Binder design against an Imm7 family immunity protein

The target was an Imm7 family immunity protein from an unclassified Sphingomonas.

Target sequence: MFEIFIWLMVSDRRQHHWEPMSFSEADEQRMDVELDFEPERLRDKVRLASAYAGLSFDVLTLRDTYAGVAVSAGFGRNHALPTGTERQFLEHLASSAPTTYGVIYTRDSDEGDVHGEFKVIKLANQQISETFEILVPNVANT

Starting minibinder sequence: SKLERLQQMAAMLQEDLKDLEEELKDLEEELREKQEKGQDDGFTRELIKLTKKDMERVKAAYKKVVALAERTKKKIAEEKEEIKQ

Modelled complex:
């Protein structure tokens, strides 16, 4: 059983705040000036990073926010992703969207891991780190 | 005012376009370096395509905002002329 959880805020430093603007007047043609290209740009970068890492885009949930595009996933499967898939995904995001930050958790109970720990892969400041953590609280024998 | 907001939007779109042009220049330099070193350039090429697509979106938005600003400007001038009469 392989489990993976993703939580990321995808962003880059070239984003600007835009508000939709539309005008309608009797003697003037209505013009819709909706400038939603910033979320589309970030969504496109997520799609590109997933494609080049070999991670299915369909497992990702994307949600536009003021801070960027929030990316989440949570699923299990019978077999692990190919080695390095989640790291390559983060590497592509770090390259294309430099202010991206977040975490990926993986656990593979079929790897013979006697401790059942989660692999924790963090991205911040274009730096990727990997650690192992016990994410379930240790219940004291009291 | 409406005109001031449109002028501000046009200025911000020009700034966005300048930022995208700088990013494109950086990416094209990266592409050249990878090609010289025989490195995989597929991701860089696709990112260049995305950046160019974004530049076209910004240019189109800029044209719309400028056109609306010019119509608003003419309308204000016509209203001032009517008041003088």
């Amino acid at each position: 059983m392989f489990e993976i959880f993703i939580w990321l805020m995808v962003s880059d430093r070239r984003q600007h705040h835009w508000e939709p603007m539309s005008f309608s007047e009797a003697d003037e043609q209505r013009m819709d000036v909706e400038l939603d290209f910033e979320p589309e740009r970030l969504r496109d970068k997520v799609r590109l990073a997933s494609a080049y890492a070999g991670l299915s885009f369909d497992v990702l949930t994307l949600r536009d926010t003021y801070a960027g595009v929030a990316v989440s996933a949570g699923f299990g499967r019978n077999h692990a992703l190919p080695t390095g898939t989640e790291r390559q995904f983060l590497e592509h995001l770090a390259s294309s969207a430099p202010t991206t930050y977040g975490v990926i958790y993986t656990r593979d109970s079929d790897e013979g891991d006697v401790h059942g720990e989660f692999k924790v892969i963090k991205l911040a400041n274009q730096q990727i780190s990997e650690t192992f953590e016990i994410l379930v609280p240790n219940v004291a024998n009291t | 005012s409406k005109l001031e907001r449109l002028q501000q939007m046009a200025a911000m779109l020009q700034e966005d376009l300048k930022d995208l042009e700088e990013e494109l220049k950086d990416l094209e330099e990266e592409l050249r370096e990878k090609q010289e070193k025989g490195q995989d350039d597929g991701f860089t090429r696709e990112l260049i395509k995305l950046t160019k697509k974004d530049m076209e979106r910004v240019k189109a938005a800029y044209k719309k905002v400028v056109a609306l600003a010019e119509r608003t400007k003419k309308k204000i001038a016509e209203e001032k002329e009517e008041i003088k009469q």

All structures were computer models, and every effect on binding was predicted from them rather than measured.

1. The binder mutations Glu46→Arg and Asp54→Ser gave a poorer predicted binder than the starting design, which remained the parent. Glu46 had rested against target Leu48 and Tyr52, while Asp54, also on helix 2, formed a salt bridge with target Arg41. The mutant could not be placed reliably on the target. Serine cannot supply that bridge's negative charge, but the charge reversal at position 46 could also have been responsible.

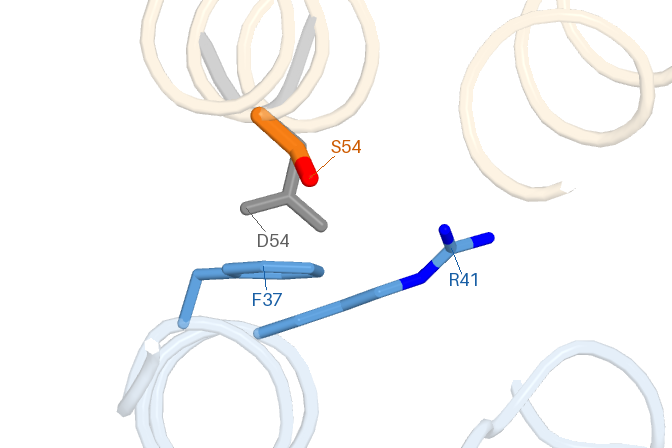
Asp54→Ser is shown with the mutant overlaid on the parent's pose, the old side chain in gray, the new one in orange, and target Phe37 and Arg41 in blue. Throughout, dashed lines are the polar contacts of just the one model drawn; the text counts only contacts that most of the models share.

2. Lys2→Met, at the start of helix 1, was predicted to be tolerated, and the parent was kept. Lysine had touched target Phe23 and paired with target Glu25 and Glu28. Methionine instead lay against target Asp27 and Met31, and the binder shifted. The new packing may have offset the lost salt bridges.

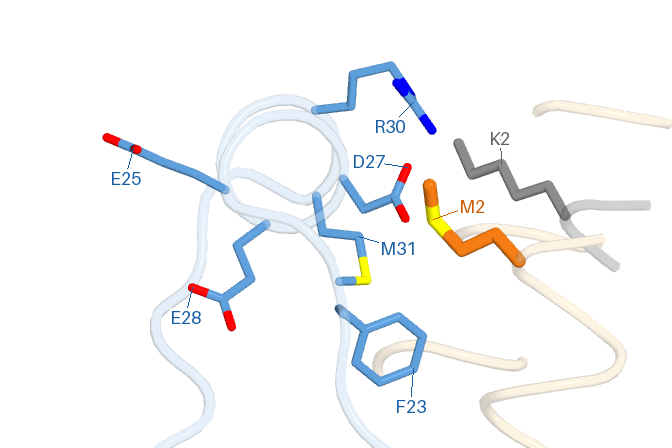
Lys2→Met is shown with target Phe23, Glu25, Asp27, Glu28 and Met31.

3. Met9→Phe with Lys53→Glu came out behind in the prediction. On helix 1, phenylalanine retained methionine's contact with target Met21 and added target Leu35. On helix 2, glutamate lost lysine's salt bridge to target Asp44. Placing an acid opposite an acid was a plausible cause, although neither mutation was tested alone.

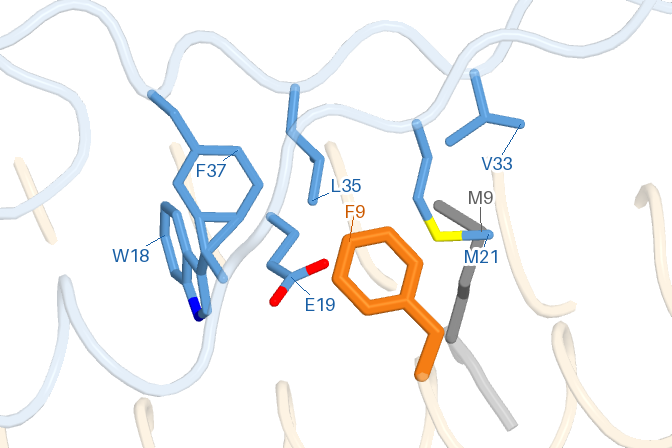
Met9→Phe is shown with target Trp18, Met21, Leu35 and Phe37.

4. Leu20→Lys and Leu50→Phe together were predicted to destabilize the complex severely. Leu20 on helix 1 had grazed target Arg41, and Leu50 on helix 2 had nestled against target Asp44, Lys45 and Leu48. No dependable arrangement emerged for the mutant, so repulsion between lysine and arginine and crowding by the aromatic ring remained only possibilities.

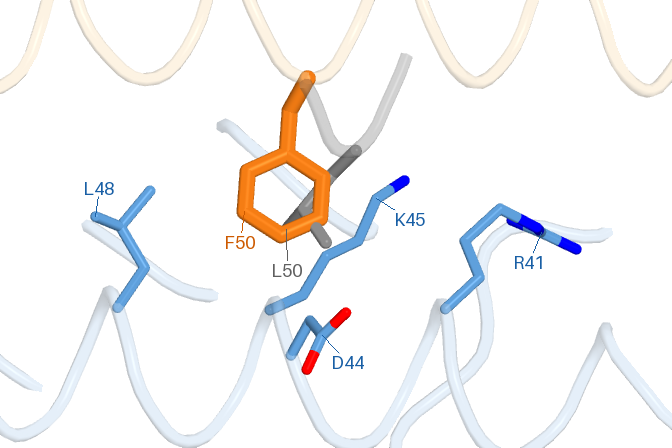
Leu50→Phe is shown with target Arg41, Asp44, Lys45 and Leu48.

5. Leu13→Met on helix 1 left the prediction essentially unchanged and was not adopted. Leucine had met a hydrophobic patch of target Trp18, Leu35 and Phe37, whereas methionine found no consistent partner. The contacts did not explain why this loss was tolerated.

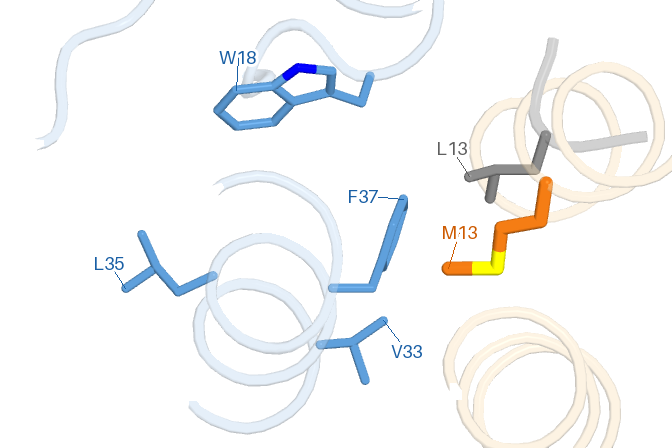
Leu13→Met is shown with target Trp18, Val33, Leu35 and Phe37.

6. Arg57→Lys on helix 2 came out level with the parent in the prediction and did not replace it. Lysine preserved the packing against target Phe37 and the salt bridge to target Glu40, but lost the bridge to target Asp44. A long, positively charged side chain appeared sufficient here.

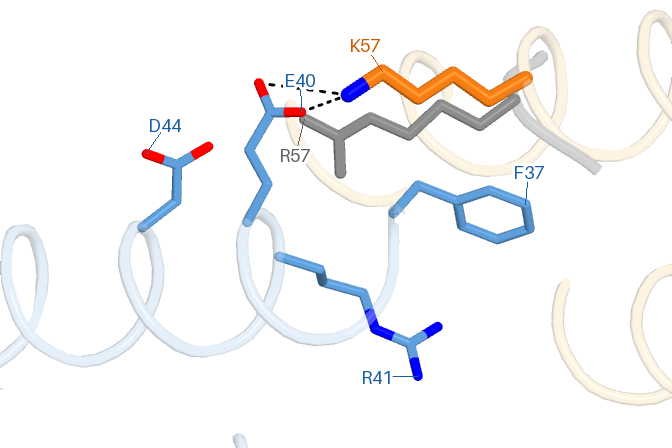
Arg57→Lys is shown with target Phe37, Glu40 and Asp44.

7. Lys53→Arg was predicted to stabilize the complex, and this mutant became the parent. Both side chains paired with target Asp44, but arginine's broad guanidinium group may have offered better hydrogen-bonding geometry. Packing also changed elsewhere: binder Met9, Leu20 and Phe43 gained contacts with target Leu35, Arg41 and Ala49, respectively, while binder Leu47 and Leu50 released target Leu48.

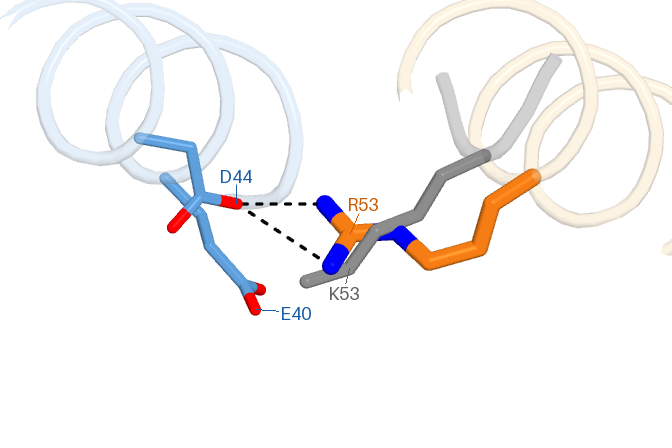
Lys53→Arg is shown with target Glu40 and Asp44.

8. Glu46→Arg with Arg53→Lys produced a far poorer predicted binder. The parent's Glu46 had leaned on target Leu48 and Tyr52, and its Arg53 had paired with target Asp44, but the mutant had no reliable binding mode. Because Lys53 had supported an interface in the starting design, which differed from this mutant only at position 46, Arg46 was the likely source of the disruption.

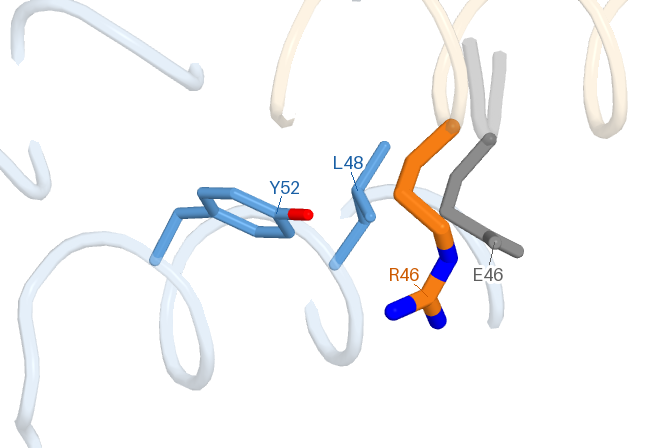
Glu46→Arg is shown with target Leu48 and Tyr52.

9. Gly42→Tyr and Val58→Met, both on helix 2, came out far behind in the prediction. Methionine touched target Phe37 as valine had. The new tyrosine made no lasting contact, and nearby binder Glu46 lost its hold on target Tyr52. A large ring in place of glycine may have disturbed this end of the interface, though a cost from methionine could not be excluded.

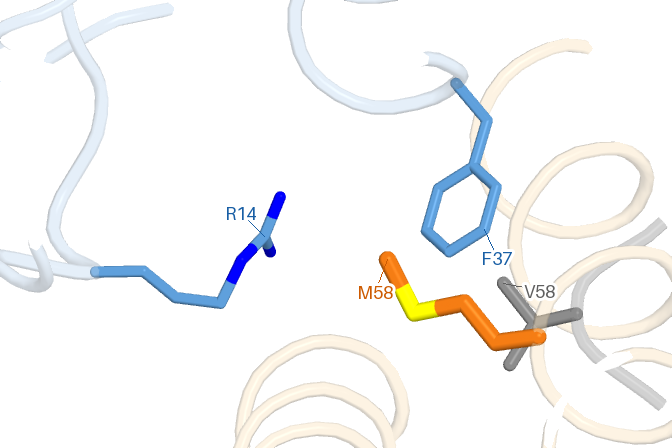
Val58→Met is shown with target Arg14 and Phe37.

10. Glu23→Gln with Leu68→Asn was predicted to be damaging. Glu23 on helix 1 had formed salt bridges with target Arg41 and Lys45, despite lying near the like charge of target Asp12. Neutral glutamine only brushed the surface. On helix 2, polar asparagine gave up leucine's packing against target Met31. Either loss could have accounted for the result.

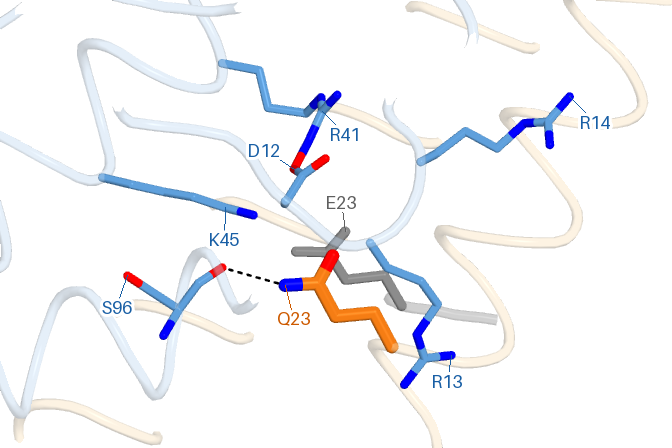
Glu23→Gln is shown with target Asp12, Arg41, Lys45 and Ser96.

11. Arg5→Val and Asp16→Phe gave a better predicted binder, and both were carried forward with Arg53 as the new parent. The old helix 1 side chains had scarcely reached the target. Valine now sat against target Phe23, and phenylalanine against target Phe37 and Glu38, while binder Lys64 gained a hydrogen bond to the backbone of target Asp32. Nonpolar groups probably suited these aromatic surfaces better than charges did, but the credit could not be divided between the mutations.

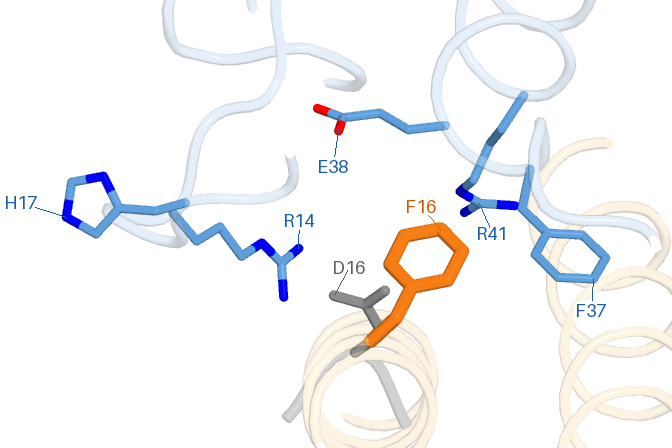
Asp16→Phe is shown with target Arg14, His17, Phe37, Glu38 and Arg41.

12. Leu47→Glu on helix 2 was predicted to destabilize the complex. Both side chains touched target Ser96, so the contacts offered no explanation. One possibility was the cost of partly removing a carboxylate from water without giving it a positive partner.

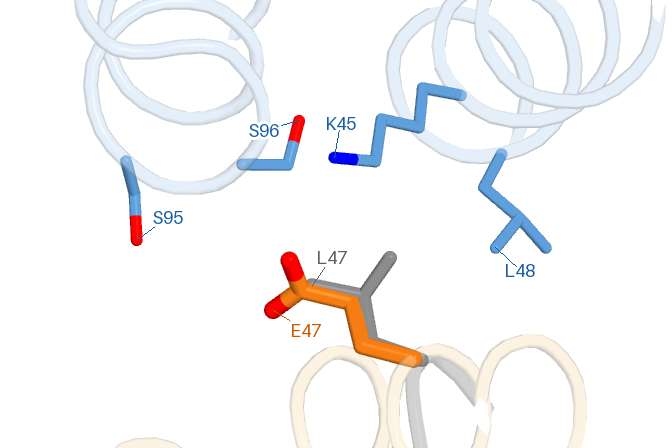
Leu47→Glu is shown with target Lys45, Leu48, Ser95 and Ser96.

13. Leu47→Glu combined with Arg57→Lys fell behind the parent in the prediction. Position 47 still met target Ser96, and lysine kept arginine's contacts with target Phe37 and Glu40. Glutamate was the likelier cause, since it had been unfavorable alone, whereas Lys57 had been tolerated in the starting design.

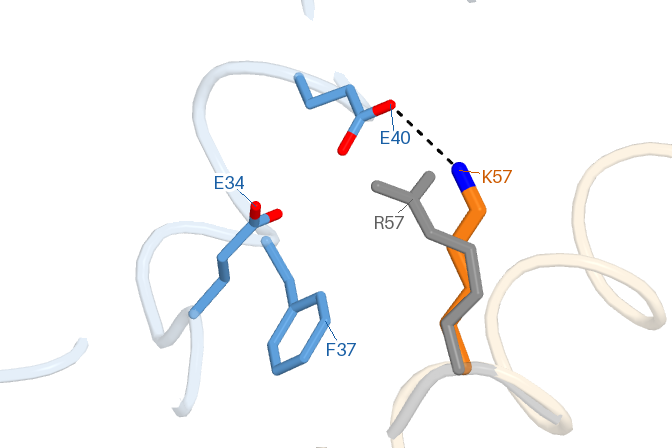
Arg57→Lys is shown with target Glu34, Phe37 and Glu40.

14. Leu20→Met with Gly42→Ala was predicted to be highly damaging. Leucine's packing against target Arg41 dwindled to a glancing touch with methionine, while alanine pressed on target Tyr52, which glycine had only skirted. Binder Glu23 also lost a salt bridge to target Arg14. As in mutant 9, a side chain at position 42 may have prevented a close fit, but the weakened packing at position 20 was also a candidate.

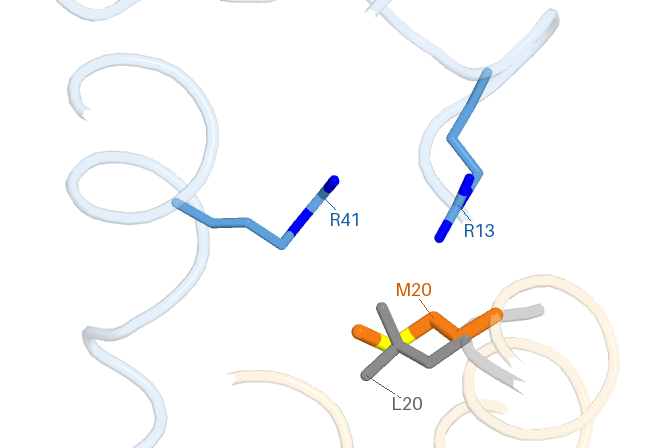
Leu20→Met is shown with target Arg13 and Arg41.

15. Met12→Tyr on helix 1 made no appreciable difference to the prediction, so the parent stayed. Methionine had lain against target Trp18, whereas tyrosine only grazed target Leu35 and Glu38. This suggested that the tryptophan contact was dispensable.

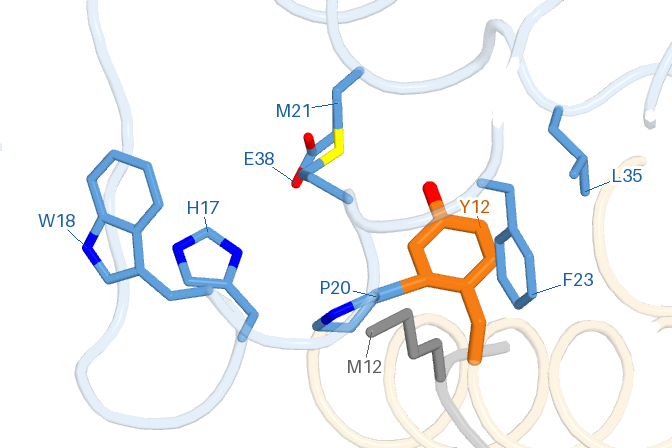
Met12→Tyr is shown with target Trp18, Leu35 and Glu38.

16. Lys2→Thr and Glu23→Gln yielded a poorer predicted binder. Neither residue at position 2 engaged the target consistently. At position 23, salt bridges to target Arg14, Arg41 and Lys45 gave way to a hydrogen bond with the backbone of target Ser95. The binder shifted, and its Val5 and Met9 left target Phe23. Together with mutant 10, this pointed to a need for negative charge at position 23, although Gln23 was never tested alone.

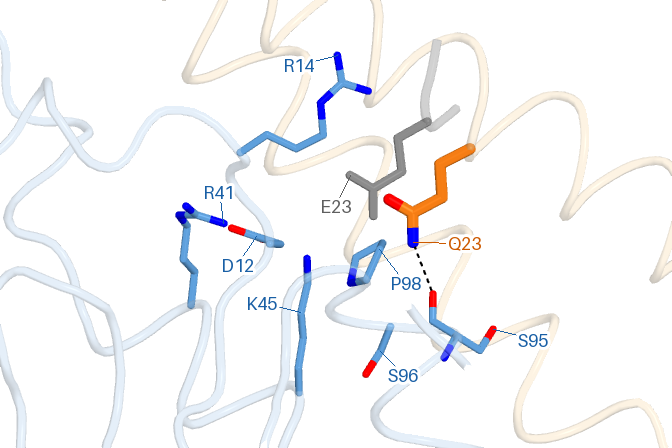
Glu23→Gln is shown with target Arg14, Arg41, Lys45 and Ser95.

17. Arg57→His came out behind in the prediction. Histidine maintained the contact with target Phe37 but lost the salt bridge to target Glu40. Being shorter and mostly uncharged at neutral pH, it probably could not provide the pairing that arginine and lysine both had.

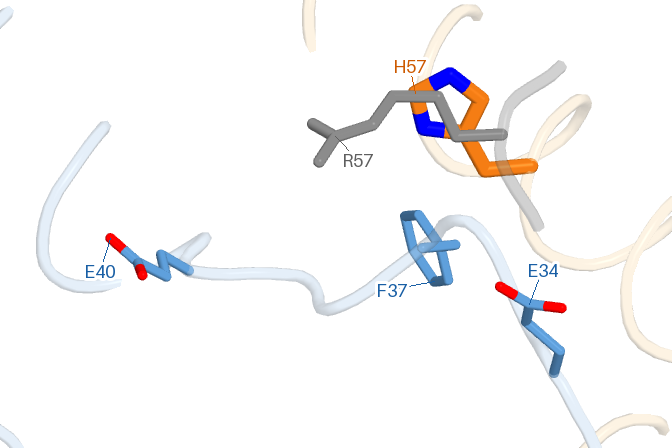
Arg57→His is shown with target Glu34, Phe37 and Glu40.

18. Arg57→Lys, made alone in the current parent, was predicted to be tolerated but was not retained. Lysine kept the salt bridge to target Glu40 and lost the packing against target Phe37. This was the reverse of histidine's pattern, suggesting that charge mattered more here than contact with the ring.

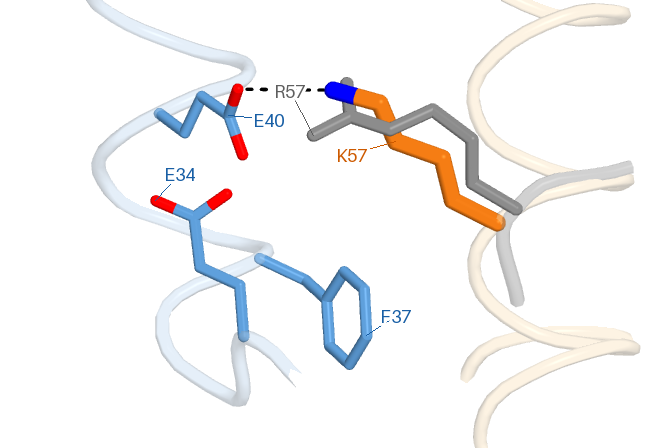
Arg57→Lys is shown with target Glu34, Phe37 and Glu40.

19. Lys2→Met was predicted to be neutral, leaving the parent in place. Lysine had no regular partner in this parent, and methionine only brushed target Arg30 and Met31. The tip of helix 1 appeared to contribute little.

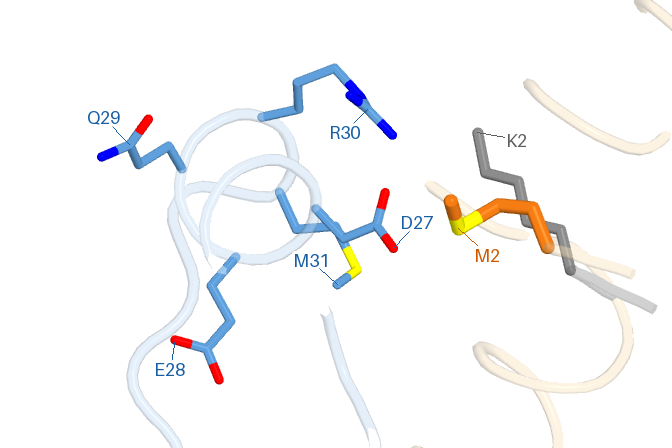
Lys2→Met is shown with target Asp27, Glu28, Arg30 and Met31.

The best design was mutant 11, which carried Arg5→Val, Asp16→Phe and Lys53→Arg. It was a far better predicted binder than the starting design, and its interface was modelled with confidence.

Final sequence: SKLEVLQQMAAMLQEFLKDLEEELKDLEEELREKQEKGQDDGFTRELIKLTKRDMERVKAAYKKVVALAERTKKKIAEEKEEIKQ

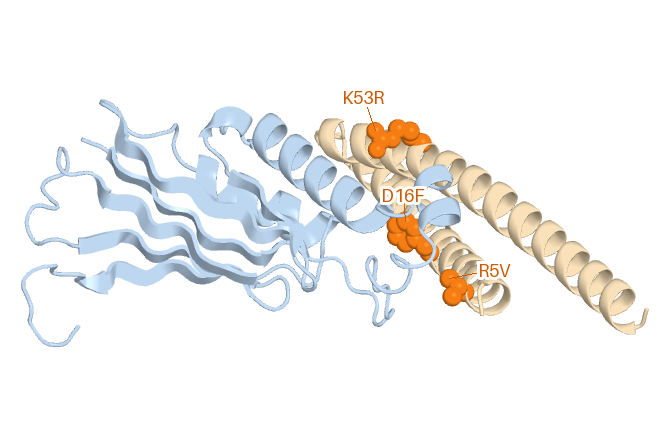
The final complex is shown with the target in pale blue, the binder in pale orange, and the side chains that differ from the start as orange spheres.

The predictions favored a binder that combined nonpolar packing with well-placed charges. On helix 1, binder Val5, Met9, Leu13 and Phe16 covered target Phe23, Leu35 and Phe37, and hydrophobic residues at positions 5 and 16 were advantageous as a pair. On helix 2, binder Val58 and Ala61 also met target Phe37. Binder Phe43 lay among target Leu48, Ala49, Tyr52, His92 and Ser96, though it was never varied. The target's Glu40 and Asp44 were best matched by long positive side chains, with arginine preferred at binder position 53 and either arginine or lysine at 57. Conversely, binder Glu23 supplied negative charge to target Arg14, Arg41 and Lys45, joined by binder Asp54 at target Arg41. Binder positions 2, 12 and 13 tolerated the single substitutions tried.

The predictions argued most clearly against Arg46, Glu47 and His57 in the binder. On the less certain evidence of paired mutations, they also disfavored removing the acids at positions 23 and 54, placing an acid at 53, enlarging Gly42, or replacing the leucines at 20, 50 and 68.